Q: The target is a FabA-like domain protein from Capnocytophaga: MNIPIQQYLPHRAPMQMVDTITNISSTHVVTEFTISSSCIFIAKGVFAEIGLIENMAQTCSAIVGQFIYELHDKPNLIGYISTIKKSEIYELPIEGQTIRTEATLLSQIDTEDYTLCAMKCSTYEQSTFLATAELNLVIKNLSL

The starting minibinder, 64 residues long, is: RVRRRFNTKLEFELTPKVPKEVLKLAKTYSQAELIKMLQKALYDEDFDTALKIAVAIQMLPLVQ

Co-folded model of the target and the binder:
């Protein structure tokens, strides 16, 4: 399975930090992202910690983006990070590498205005474990 | 060995409110300006500032 992220999320260059969805369900998502030399999160030759966090956040948002797409045929959502906890970053990738991020939905609270999601994320490059984090995201469906 | 740990809360109450500082960034600067500021913060290894700017960029469609 290879779904382009643009199907579920509105992010575009230069803020698109996910390329494809390789697996997705109502509670789990796996993405891939190839780091280009022009990526805005490259600093001092590496893809920075905040870039990994943004990649994780966009990966997590795809679960809600899938739900919105199934209802409205067109996702128009904004998500932002409200909390980072239990984060550990072991190694930073560089330009040319492809990272794989897996996210699992821990809890979801829907309101009239927002969805609050807690997610557990892990990121790899090939067989190397790069990072893990638990994120809380606030997601607003702008199609409503 | 861990390069960096982050335990950050962007000062939310019981509802998901954005810190005034982050909201001010999103209302004050364009995306291009925020990206330049982000890249400077990343170069300076100023994680707290970089995170706030990244969230401000995420919020631009909500405050325009």
């Amino acid at each position: 399975m290879n779904i382009p992220i643009q199907q579920y999320l509105p992010h575009r260059a230069p803020m698109q930090m996910v390329d494809t969805i390789t697996n997705i369900s109502s509670t789990h998502v796996v993405t891939e992202f190839t780091i280009s030399s022009s990526c805005i999160f490259i600093a001092k030759g590496v893809f920075a910690e905040i870039g990994l966090i943004e990649n994780m956040a966009q990966t997590c948002s795809a679960i809600v983006g899938q739900f919105i797409y199934e209802l409205h045929d067109k996702p128009n959502l904004i998500g932002y990070i409200s909390t980072i906890k239990k984060s550990e970053i072991y190694e930073l990738p560089i330009e040319g590498q492809t990272i794989r991020t897996e996210a699992t939905l821990l809890s979801q609270i829907d309101t009239e205005d927002y969805t609050l999601c807690a997610m557990k994320c892990s990121t790899y490059e090939q067989s190397t474990f790069l990072a893990t984090a638990e994120l809380n995201l606030v997601i607003k469906n702008l199609s409503l | 060995r861990v390069r960096r740990r982050f335990n950050t809360k962007l000062e939310f109450e019981l509802t998901p409110k954005v810190p005034k500082e982050v909201l001010k960034l999103a209302k004050t600067y364009s995306q291009a300006e925020l990206i330049k500021m982000l890249q400077k913060a990343l170069y300076d290894e100023d994680f707290d500032t970089a995170l706030k700017i990244a969230v401000a960029i995420q919020m631009l469609p909500l405050v325009q």

Where do they meet?

A: The binder's N-terminal loop runs along target residues S82 to Y90, making backbone hydrogen bonds. Its second and third helices cover a hydrophobic surface that includes target F41, I50 and Y80, bordered by the charged K44, E49 and E54. All structures and effects here come from a structural model and are plausible predictions, unconfirmed by measurement. Each mutant is compared with the template, the best design so far.

Q: Binder A54, in helix 3, only grazes target I50. What does A54L do?

A: It ranks far better and becomes the template. Leucine rests against target F41, I50 and E54, probably filling space that alanine is too short to reach. Binder R3 also gains a salt bridge with target E91.

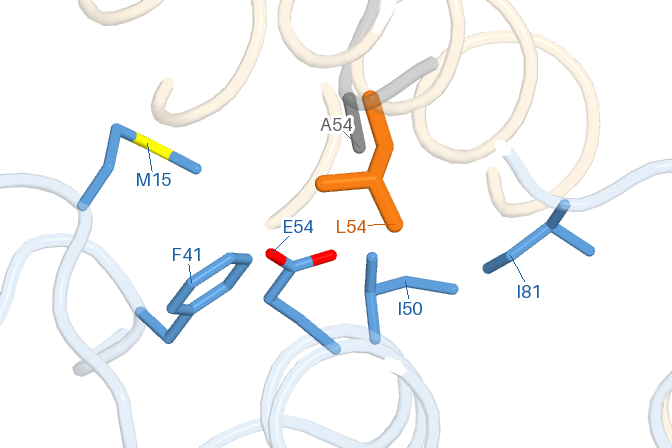
A54L, with the old side chain in gray, the new one in orange, and target residues including F41, I50 and E54 in blue. Throughout, dashed lines are the polar contacts of just the one model drawn; a bond that most other predictions lack is treated as absent in the text.

Q: And F6M/N7W/L42F/A50M? In the loop, F6 brushes target I89 and N7 meets Y90. In the helices, L42 contacts target F41, A48 and I50, while A50 just reaches I50.

A: Binding is predicted to weaken greatly, so the template stays. The pose shifts: M6 meets target I53, W7 target I84 and M50 target I50, while F42 trades target I50 for A43. Added bulk may displace the binder, but no single mutation can be blamed.

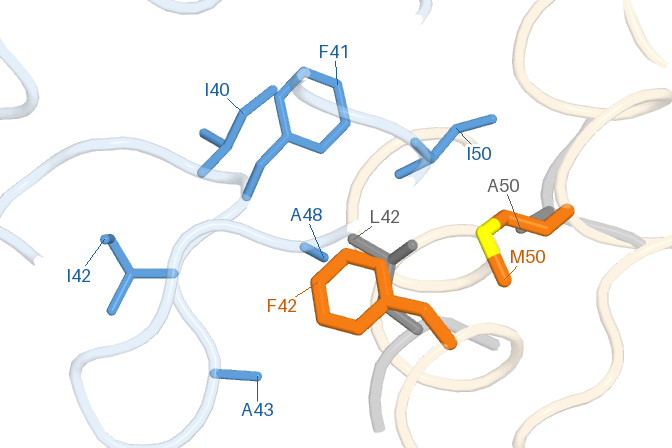
L42F and A50M beside target F41, A43, A48 and I50.

Q: Loop residue L10 touches target I53 and I89, and F12 touches target I84. What about L10I/F12L?

A: The ranking hardly moves, and neither is kept. I10 exchanges target I53 for E49, and L12 adds target I81. Both retain their backbone hydrogen bonds, which may matter more than the exact hydrophobic side chain.

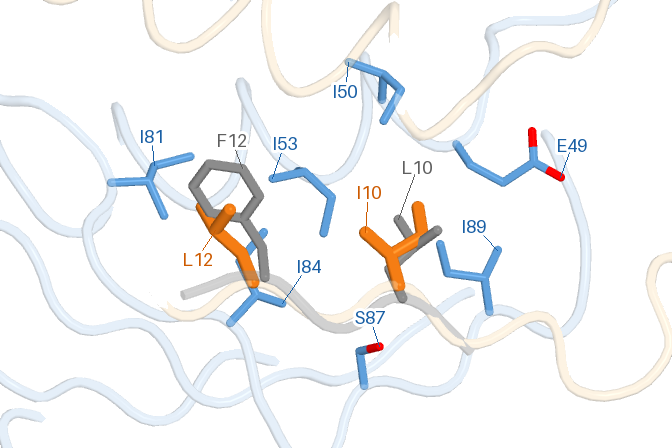
L10I and F12L with target E49, I53, I81, I84 and I89.

Q: How does R1N/F6T fare? R1 forms a salt bridge with target E125, and F6 makes only glancing contact with target I89.

A: By the model, this mutant is more likely to bind, and it becomes the template. N1 lies against target G45 and I94. T6 nestles among target I89, Y90 and L92, with a backbone hydrogen bond to Y90. Threonine favors extended backbones, which may help the loop lie along the target, though the two mutations are not separated.

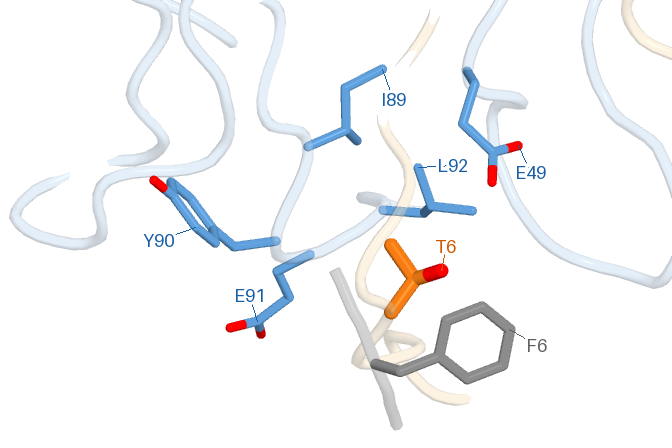
F6T near target I89, Y90 and L92.

Q: Take E11D/A32E/L42K/Y43A. E11 skims target I84 and A32 has no stable contact. In helix 2, L42 covers target F41, A48 and I50, and Y43 holds target K44.

A: It ranks far worse and is dropped. D11 and E32 contribute little contact, K42 keeps only target A48, and A43 loses its hold, as does binder E45 on target K44. Placing a charged lysine on a hydrophobic patch is a plausible cause, although it is not isolated.

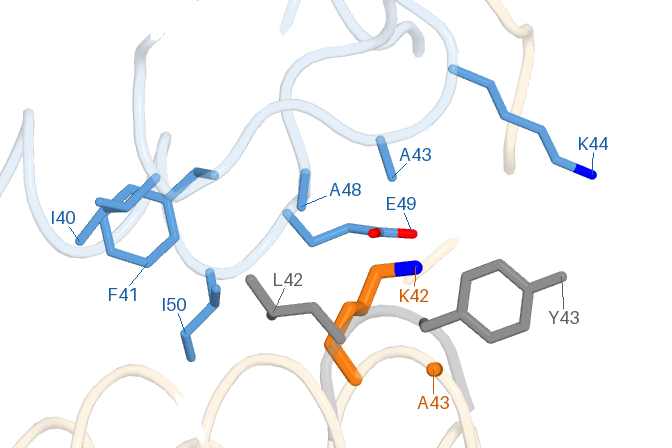
L42K and Y43A with target F41, K44, A48 and I50.

Q: What of Q31V/F47I? Q31, in helix 2, lightly touches target P14 and M15, and F47, in helix 3, lies over target E49 and I50.

A: The pair is predicted to weaken binding, so the template stands. V31 has no lasting contact, and I47 retains only target I50. A flat ring may span that surface better than a branched chain, though Q31V could contribute.

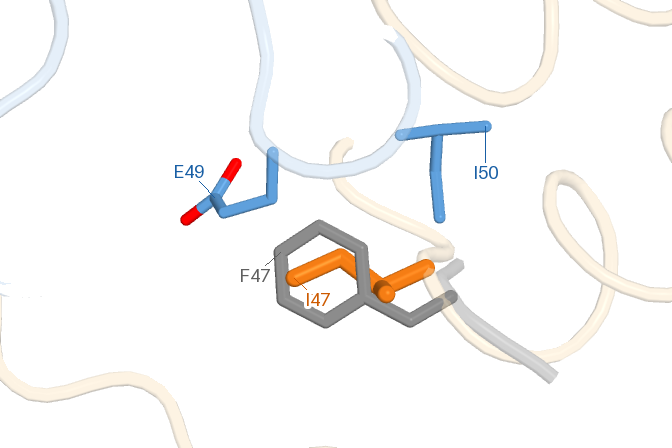
F47I beside target E49 and I50.

Q: And P19M/L42I/F47Y/Q58N? P19, in helix 1, has no stable contact, and L42 and F47 sit as before. Q58, in helix 3, touches target Y80 and I81 and hydrogen-bonds to target E54 and the I81 backbone.

A: This mutant ranks better and is the new template. M19 grazes target Y80, I42 keeps target F41 and I50, and N58 keeps only the bond to target E54. Y47 preserves the ring contacts and adds a hydrogen bond to target E49. That bond is an attractive explanation, but the gain belongs to the set.

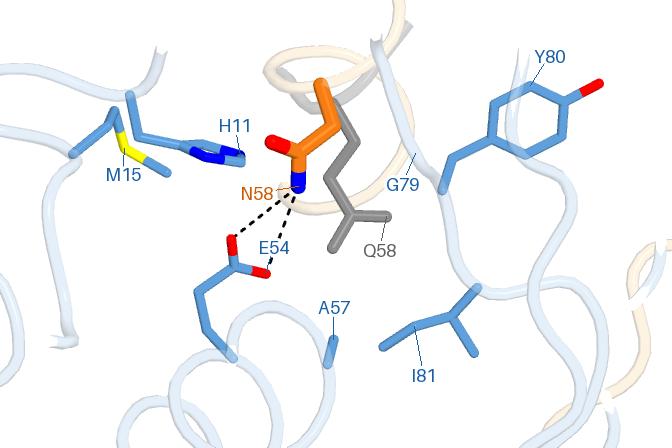
Q58N with target E54, Y80 and I81.

Q: Y43 meets target K44 through both packing and a backbone hydrogen bond, and N58 bonds to target E54. What happens with Y43K/N58Q?

A: Predicted binding is about the same, leaving the template in place. K43 keeps the backbone bond, and Q58 regains target Y80 and I81. Those extra contacts apparently add little beyond the bond to target E54 that either amide makes.

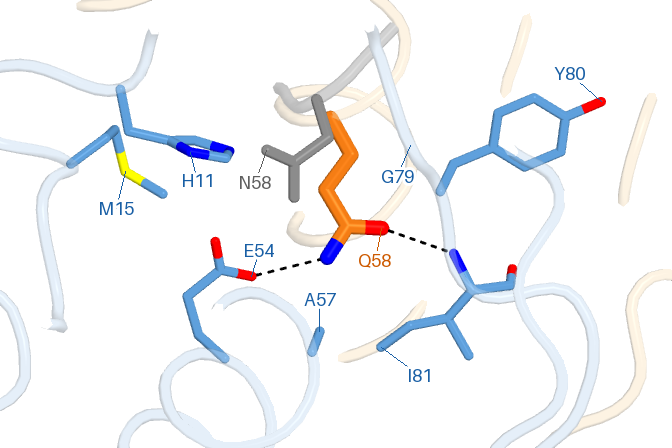
N58Q among target E54, Y80 and I81.

Q: Q39, in helix 2, hydrogen-bonds to the backbone of target I40. What does Q39M do?

A: It ranks level with the template and is not kept. Methionine leans against target I40 instead, perhaps trading an exposed hydrogen bond for packing of similar worth.

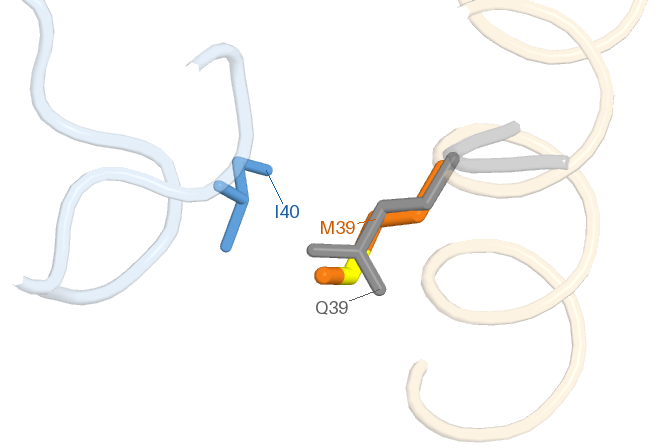
Q39M next to target I40.

Q: How about E13N/I35M? Loop residue E13 skirts target S82 and T83, and I35, in helix 2, rests on target I40.

A: The mutant is about as likely to bind, by the model, so nothing changes. N13 remains marginal, while M35 moves to target P14 and M15, seemingly swapping one hydrophobic contact for another.

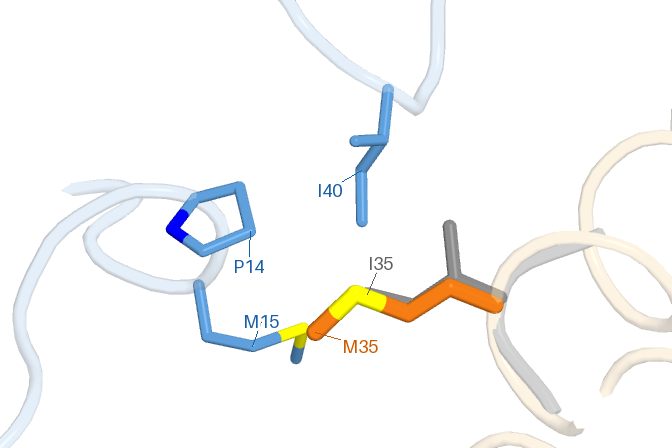
I35M with target P14, M15 and I40.

Q: Consider V2N/L10I/Y43E/N58H. V2 brushes target V46 and I94, L10 contacts target I53 and I89, and Y43 and N58 engage target K44 and E54, respectively.

A: There is no clear change in rank, and the template holds. N2 stays peripheral. I10 and E43 lose packing but keep their backbone bonds, and H58 still bonds to target E54. The preserved hydrogen bonds may explain the tolerance.

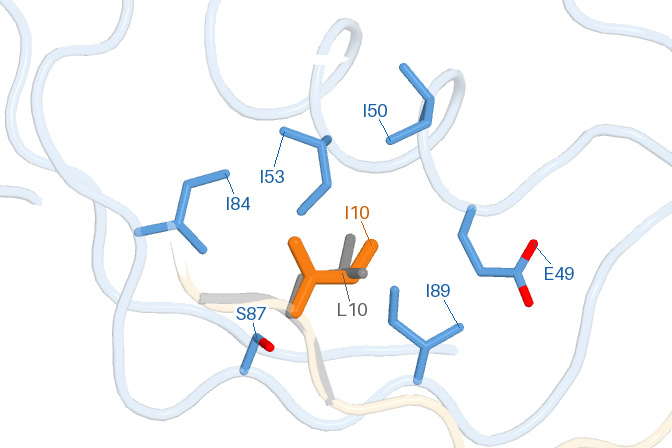
L10I near target I53, S87 and I89.

Q: Binder I42 sits on target F41 and I50, with N58 bonded to target E54. What about I42M/N58Q?

A: Expected binding is essentially unchanged, and neither mutation is carried forward. M42 covers the same residues, and Q58 again reaches target Y80 and I81. A flexible, nonpolar methionine seems an adequate substitute at 42.

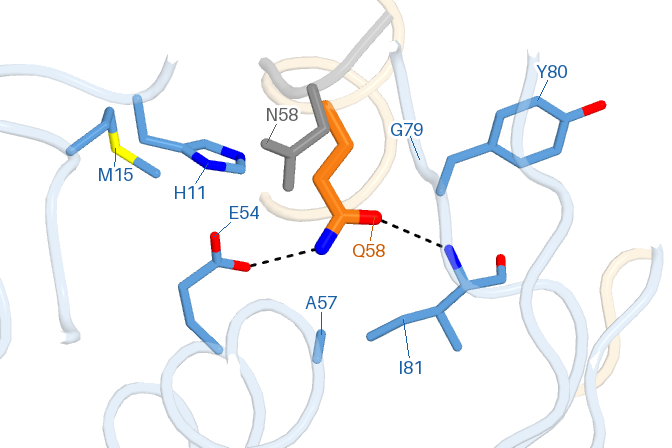
N58Q beside target E54, Y80 and I81.

Q: And L10I/Y47H/L51I/L54E? L10 sits as before. In helix 3, Y47 contacts target E49 and I50, L51 target I50 and I84, and L54 target F41 and E54.

A: It ranks about the same, so the template remains. I10 keeps its backbone bond, H47 touches target E49 without the hydrogen bond, and I51 keeps leucine's partners. The new glutamate lies against target I50 and E54, close to a like charge. The contacts do not explain why that is tolerated; perhaps reach matters more than hydrophobicity at binder position 54.

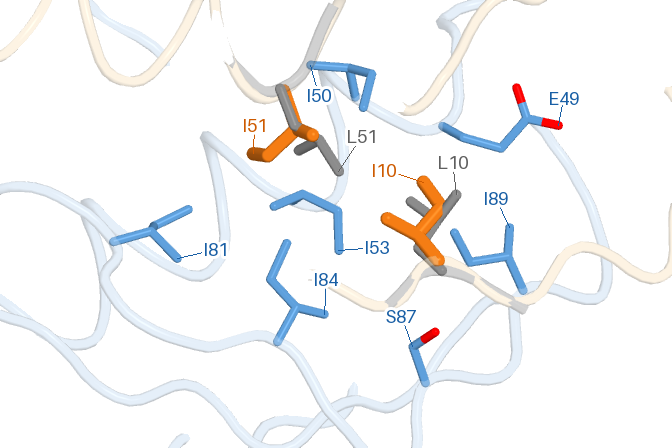
L10I and L51I with target I50, I53, I84 and I89.

Q: Returning to Q39 and its bond to the target I40 backbone, what does Q39D do?

A: The prediction barely shifts, and Q39 stays. The shorter aspartate loses the bond and only skims target I40 and I42, suggesting that this bond is dispensable.

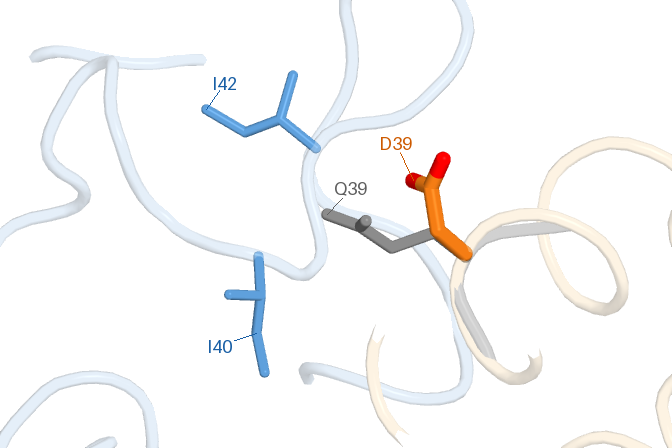
Q39D near target I40 and I42.

Q: What about Y43A/N58H, at the positions facing target K44 and E54?

A: This mutant ties with the template and is set aside. A43 keeps the backbone bond to target K44, and H58 both touches and bonds to target E54. The tyrosine ring seems unnecessary, which adds to the suspicion of L42K in the earlier mutant containing Y43A.

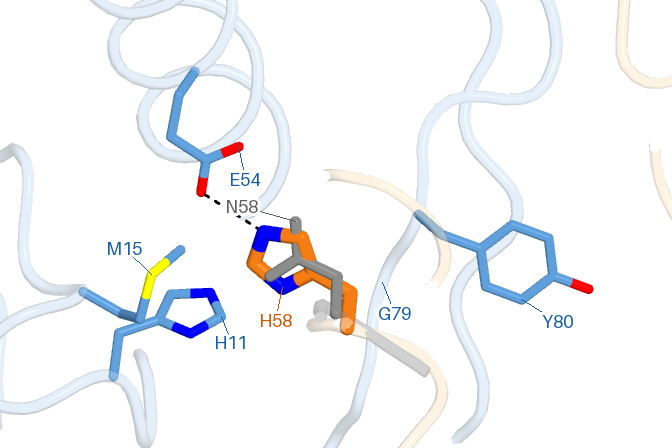
N58H with target M15, E54 and Y80.

Q: How does N1M/R4Y/T6F/L62R compare? N1 touches target I94, R4 target K44, V46 and L92, and T6 target I89, Y90 and L92. L62, in helix 3, rests on target I78.

A: It is less likely to bind, by the model, and is not kept. M1 and Y4 have no stable contact, F6 merely grazes target I89, and binder R3 loses target Q97, E125 and T128. R62 turns to target P10 and H11, hydrogen-bonding to the latter. Loosening of the N-terminal loop probably explains the drop, though the individual effects are unresolved.

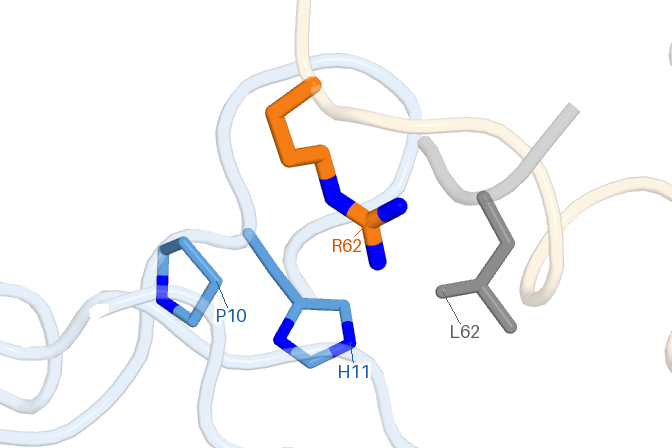
L62R near target P10 and H11, with the old binder laid onto the new pose.

Q: Loop residue K9 lies against target E88. What does K9N do?

A: The rank is practically unchanged, so K9 stays. Asparagine instead hydrogen-bonds to the backbone of target S87, apparently an even exchange.

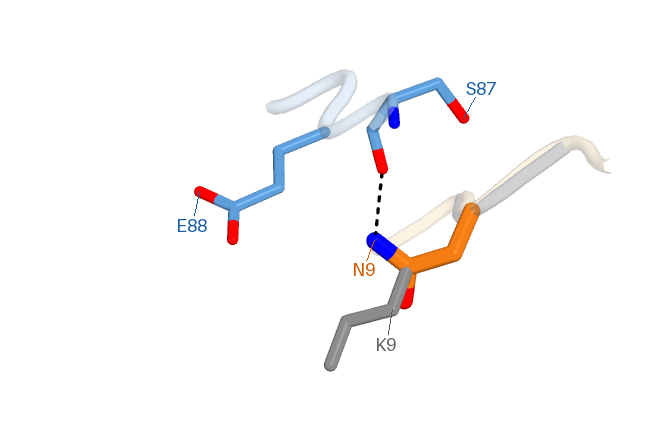
K9N beside target S87 and E88.

Q: Which design is best overall?

A: The template carrying R1N/F6T/P19M/L42I/F47Y/A54L/Q58N. It ranks far better than the start, and its interface is predicted with confidence: NVRRRTNTKLEFELTPKVMKEVLKLAKTYSQAELIKMLQKAIYDEDYDTALKILVAINMLPLVQ

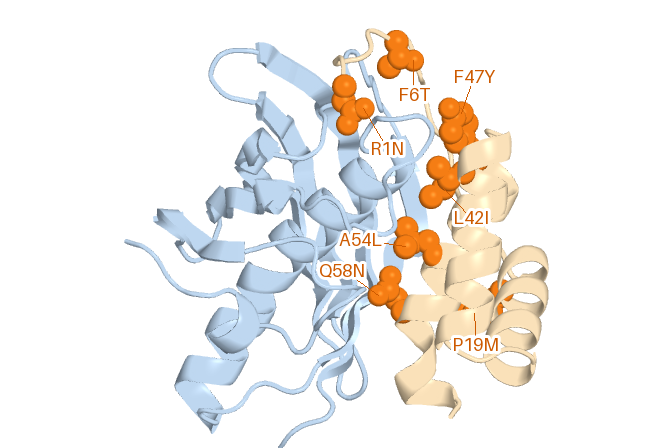
The final complex, with the target in pale blue, the binder in pale orange and side chains that differ from the start as orange spheres.

Q: What does this target want from a binder?

A: The predictions favor an extended loop whose backbone, at binder positions 4, 6, 8, 10, 12 and 14, hydrogen-bonds along target L92 to S82. Threonine suits position 6, and R3 reaches the acidic target residues E91 and E125.

On the helices, they favor covering target F41 and I50. The clearest single gain is leucine in place of alanine at binder position 54. Position 42 suits leucine, isoleucine or methionine, and 51 leucine or isoleucine. Position 47 appears to prefer a ring, with tyrosine able to bond to target E49, while 58 accepts several hydrogen-bond donors for target E54. Side chains at binder positions 9, 39 and 43 seem to matter little.

The predictions argue against lysine or phenylalanine at 42, isoleucine at 47, and bulky replacements that unseat the N-terminal loop, although each of these warnings rests on mutants with several mutations.